# Nanobody design against a DUF1127 protein

The nanobody covers a mostly helical surface of a DUF1127 domain-containing protein from Rhodobacterales, where hydrophobic side chains lie among acidic ones. All structures and outcomes here are computed by structure prediction, not measured.

Target sequence: MAYYNDVAQRSDLVERILGTAARLFEAAAERRAQQRIYRTTLTELNALSNRELADLGLHRSELKRVAWESAQDVAA

Starting nanobody: QVQLQESGGGLVQAGGSLRLSCAASGQTDSINSVGWFRQAPGKEREFVALILWRGTTAYYADSVQGRFTISRDNAETTVYLQMNSLKPEDTAVYYCAASSLYIAGNERRYDYWGQGTQVTVSS

Residues are numbered sequentially along each chain, not by an antibody scheme. Each step makes one replacement in the nanobody's parent sequence, meaning the best design so far.

## Step 1: G55D

Is G55D predicted to hurt binding?

Result: Yes, severely, and the parent stays. G55 in CDR2 grazes target D73, whereas the aspartate variant cannot be placed reliably on the target. The loop may need glycine's flexibility or lack of bulk.

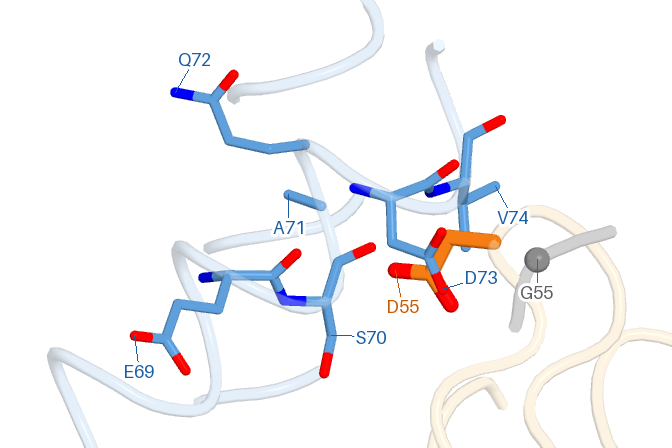
G55D laid onto the parent's pose near target S70, D73 and V74, with the old side chain gray, the new one orange and target residues blue. The close-ups each come from a single predicted structure, whose polar contacts are dashed; the text counts only contacts that most of the models share.

## Step 2: Y59F

Is the Y59F variant predicted to bind more or less avidly than its parent?

Result: More avidly, and Y59F is carried forward. In CDR2, Y59 rests against target L58 and V66 and hydrogen-bonds to target S70. Phenylalanine keeps the hydrophobic contacts without that bond, suggesting that the ring matters and the hydroxyl is not worth burying.

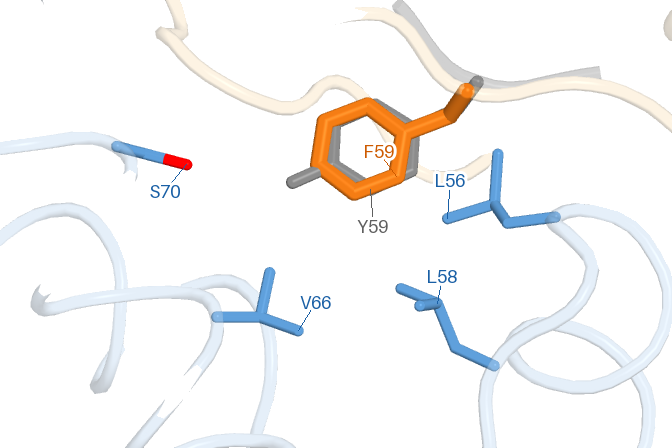
Y59F with target L56, L58, V66 and S70.

## Step 3: L52V

What is the expected binding outcome of L52V?

Result: Probably diminished binding, so leucine stays. L52 in CDR2 sits against target S70 and V74, but valine only brushes them. The shorter side chain seems unable to fill the space.

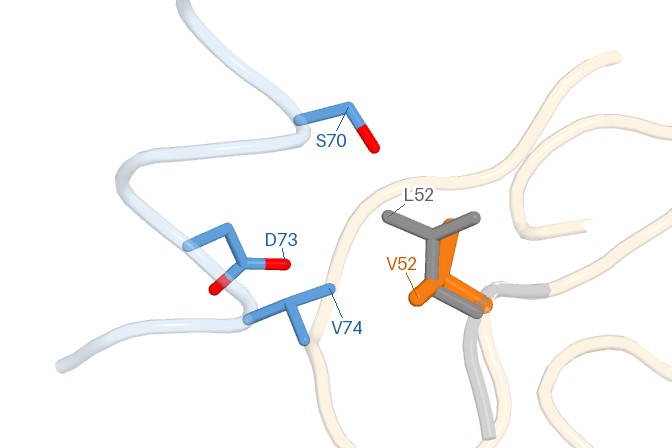
L52V with target S70, D73 and V74.

## Step 4: Y102K

Does the Y102K variant retain, exceed or fall short of its parent's predicted binding?

Result: It falls far short and is dropped. Y102 in CDR3 lies against target I37 and V74; with lysine, no dependable bound arrangement emerges. A flexible, charged chain is probably a poor substitute for a ring on these hydrophobic residues.

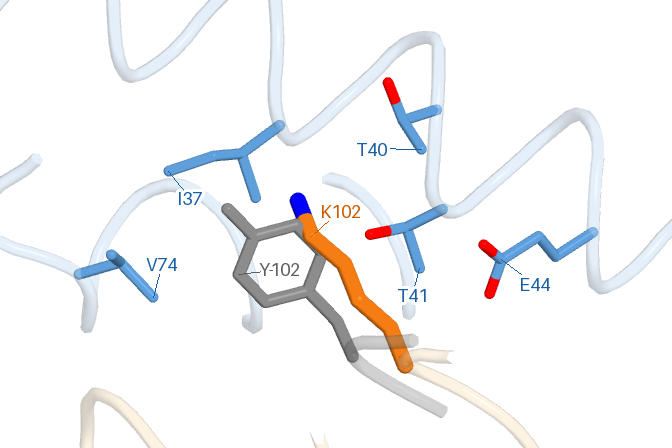
Y102K with target I37, T40, T41, E44 and V74.

## Step 5: R108A

Does R108A hurt modelled binding?

Result: No, it helps, and R108A joins the parent sequence. R108 in CDR3 forms a salt bridge with target E52, while alanine makes no lasting contact. Binder R109 takes over the bridge and meets target L48, and binder I103 reaches target L56. Removing one arginine may let its neighbor settle into a better position.

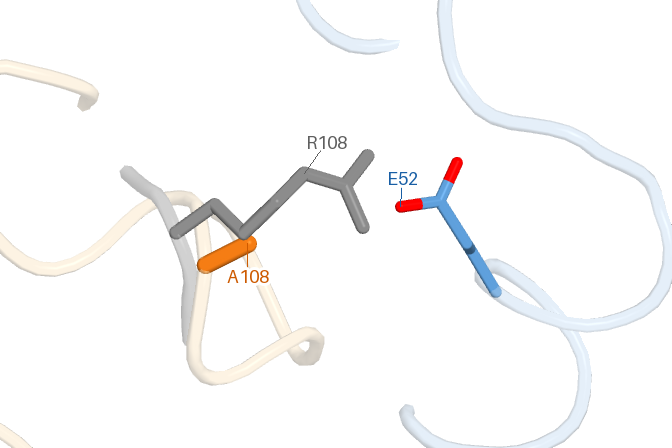
R108A with target E52.

## Step 6: L101Y

Should the L101Y variant be expected to bind more or less avidly than its parent?

Result: About equally, so leucine stays. Both side chains at this CDR3 position lean on target E44, although binder Y102 loses contact with target T41 in the variant. The larger ring appears to be tolerated without adding anything.

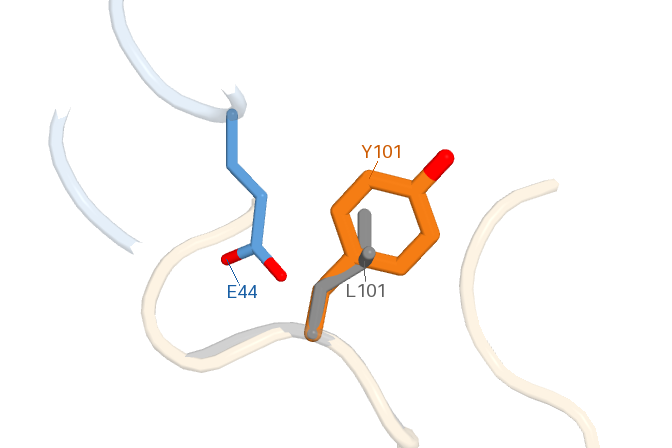
L101Y with target E44.

## Step 7: G55N

What binding outcome is predicted for G55N?

Result: Probably much weaker binding, and glycine is kept. In place of glycine's light contact with target D73, asparagine leaves the complex without a convincing model. Since it is neutral, charge repulsion cannot explain both replacements here; crowding or backbone strain in CDR2 is more plausible.

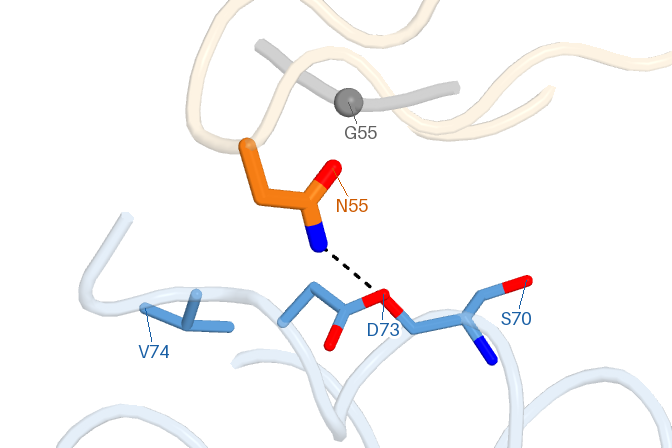
G55N with target S70, D73 and V74.

## Step 8: R109K

Does the R109K variant match, exceed or fall short of its parent's computed binding?

Result: It falls short, so arginine stays. Lysine loses this CDR3 residue's salt bridge to target E52 and its contact with target L48. Binder I103 gains a backbone hydrogen bond to target E44, but binder T56, Y102 and I103 lose interactions with target D73, T41 and L56, respectively. Arginine's reach and flat tip apparently matter beyond its charge.

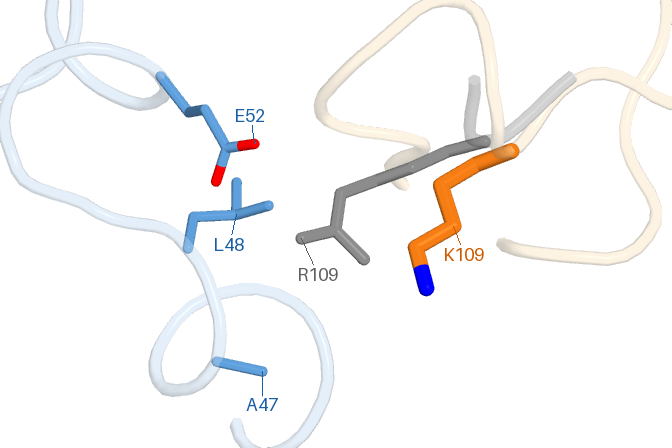
R109K with target A47, L48 and E52.

## Step 9: L101D

Is L101D expected to hurt binding?

Result: Yes, greatly, and it is discarded. Aspartate touches target E44 as leucine does, but brings negative charges together, which probably disturbs CDR3. Binder Y102, I103 and R109 lose contact with target T41, L56 and L48, respectively, although I103 gains a backbone hydrogen bond to E44.

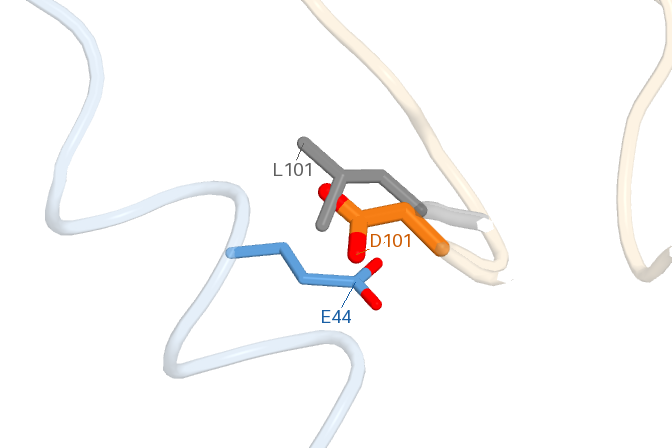
L101D with target E44.

## Step 10: L50R

Is the L50R variant modelled to bind more or less avidly than its parent?

Result: Far less avidly, leaving the parent unchanged. L50 in CDR2 only skims target L56, yet the arginine variant has no reliable placement on the target. There may be no room for a long, charged side chain beside this hydrophobic residue.

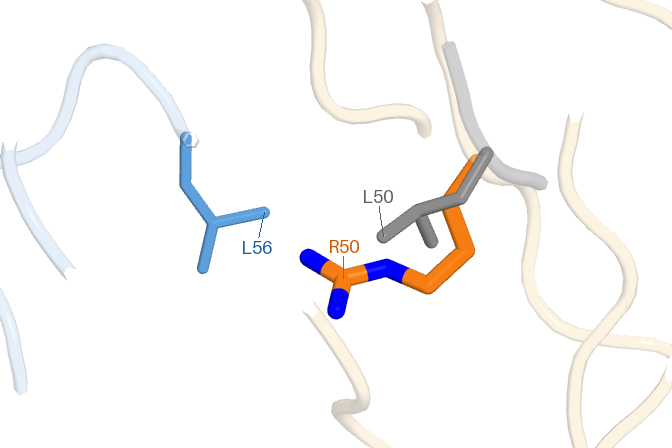
L50R with target L56.

## Step 11: I103L

What is I103L expected to do to binding?

Result: Probably diminish it, so isoleucine stays. I103 in CDR3 nestles against target T41, L45 and L56. Leucine keeps T41 and L45 and makes a backbone hydrogen bond to target E44, but misses L56. Binder Y102 shifts from T41 to E44, and framework F47 meets target D55. With size unchanged, isoleucine's branching seems the better fit.

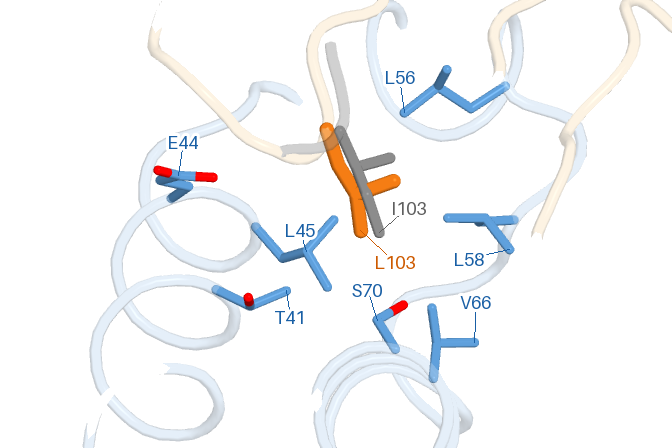
I103L with target T41, E44, L45 and L56.

## Step 12: S100I

Does the S100I variant retain, exceed or fall short of its parent's modelled binding?

Result: It falls short and is set aside. Serine and isoleucine at this CDR3 position both have only marginal contact with target E44, and the variant loses binder Y102's contact with target T41. The contacts explain little, though added bulk may nudge the loop.

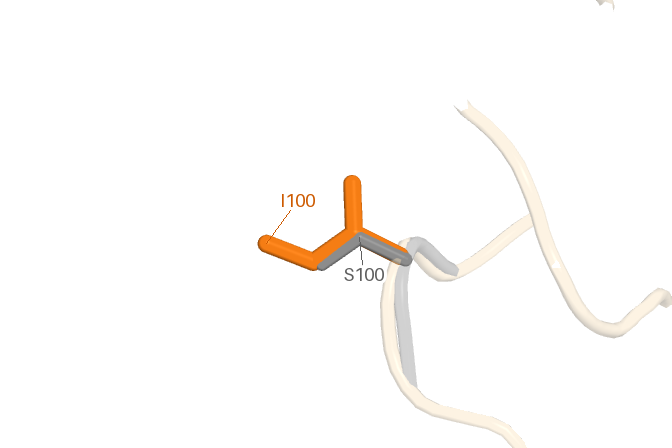
S100I, with no target residue close enough to be drawn.

## Step 13: G105S

Does G105S hurt predicted binding?

Result: No, it helps, and G105S is carried forward. G105 in CDR3 just reaches target L56. Serine rests against L56 and hydrogen-bonds to the backbone of target E52, so a small polar side chain seems to fill a gap and anchor the loop.

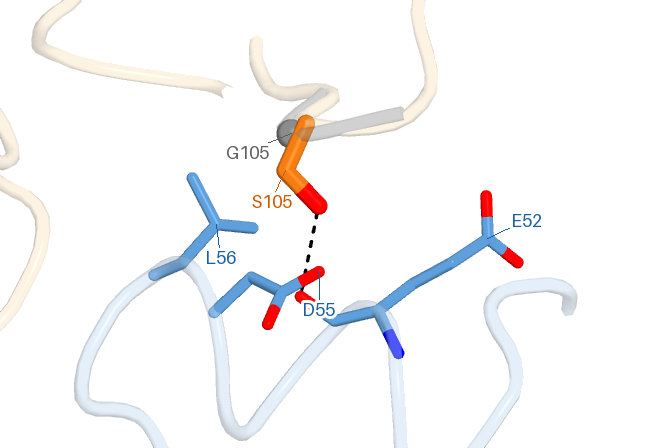
G105S with target E52, D55 and L56.

## Step 14: Y102R

Is the Y102R variant expected to bind more or less avidly than its parent?

Result: Far less avidly, so tyrosine stays. Y102 now lies against target I37, T40, T41 and V74. Arginine keeps the I37 contact and a backbone hydrogen bond to target E44, and adds hydrogen bonds to target T41 and S70. However, both it and binder L52 lose V74. As with lysine, a charged chain seems unable to replace the ring's broad packing.

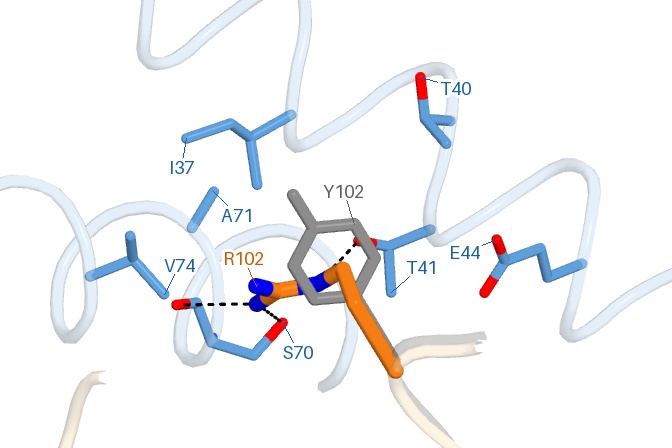
Y102R with target I37, T41, E44, S70 and V74.

## Step 15: A104V

What is the expected binding outcome of A104V?

Result: Probably unchanged binding, and alanine stays. A104 in CDR3 grazes target L56, and valine also brushes target L48. Binder N106 gains a hydrogen bond to target E52 while binder R109 loses contact with L48, changes that may offset each other.

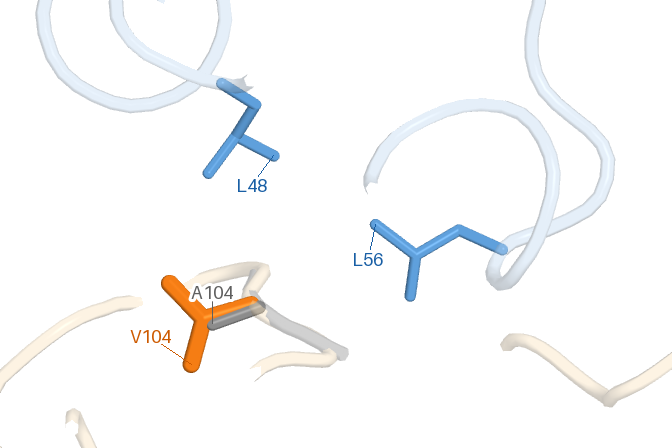
A104V with target L48 and L56.

## Step 16: R54I

Does the R54I variant match, exceed or fall short of its parent's predicted binding?

Result: It falls far short and is dropped. R54 in CDR2 lightly touches target D73 and V74. Isoleucine presses against V74, while binder L52 loses target S70 and V74, and binder Y102 loses target T41. New contacts from binder T57 to target S70, and from binder Y102 and I103 to target E44, do not compensate. Isoleucine may displace L52, and losing a positive charge near D73 may also matter.

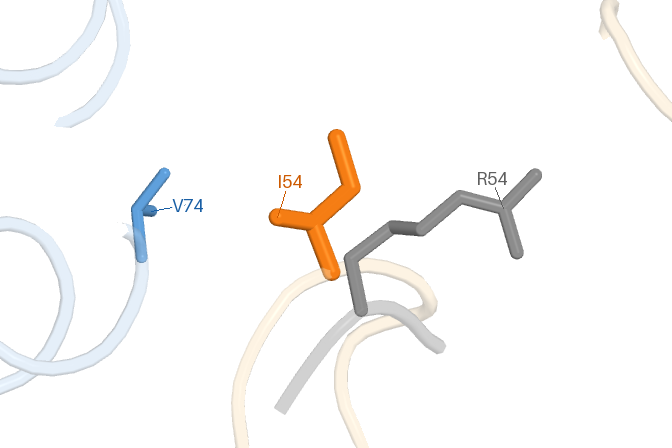
R54I with target V74.

## Step 17: L101Y

Is L101Y predicted to hurt binding now that the parent carries G105S?

Result: No, binding is essentially unchanged, and leucine is kept. Tyrosine again leans on target E44 as leucine does. Binder N106 trades packing against target E52 for a hydrogen bond, and binder R109 loses its E52 salt bridge and its contact with target L48. The contacts do not explain why these losses cost so little.

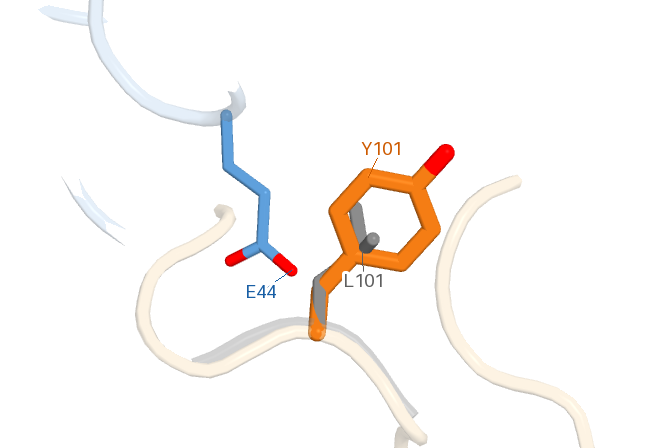
L101Y with target E44.

## The final design

The best design combines Y59F + R108A + G105S. It is predicted to bind far better than the starting nanobody, with a confidently modelled interface.

Final nanobody: QVQLQESGGGLVQAGGSLRLSCAASGQTDSINSVGWFRQAPGKEREFVALILWRGTTAFYADSVQGRFTISRDNAETTVYLQMNSLKPEDTAVYYCAASSLYIASNEARYDYWGQGTQVTVSS

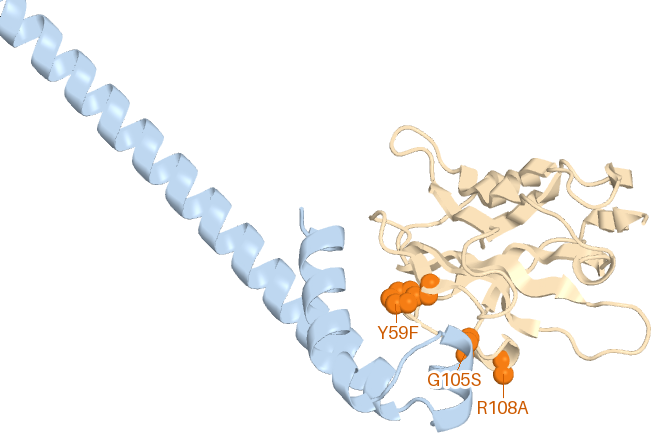
The final complex, with the target pale blue, the binder pale orange and the side chains changed by Y59F + R108A + G105S as orange spheres.

## What this target wants from a binder

The predictions favor well-fitted hydrophobic side chains: binder Y102 against target I37 and V74, L52 against target S70 and V74, F59 against target L58 and V66, and I103 against target L45 and L56. Framework F47 also covers L56, though it is never varied.

For polar contacts, they favor a small hydrogen-bonding serine at binder position 105 and arginine at 109, both engaging target E52, with alanine rather than another arginine at 108. Binder T56 and T57, also never varied, hydrogen-bond to target D73. Position 101 tolerates leucine or tyrosine, and 104 alanine or valine.

The predictions disfavor positive charge at binder positions 50 and 102, negative charge at 101 beside target E44, isoleucine at 54 or 100, and giving up glycine at 55. Even conservative replacements at 52, 103 and 109 weaken modelled binding, so shape appears to matter as well as chemical class.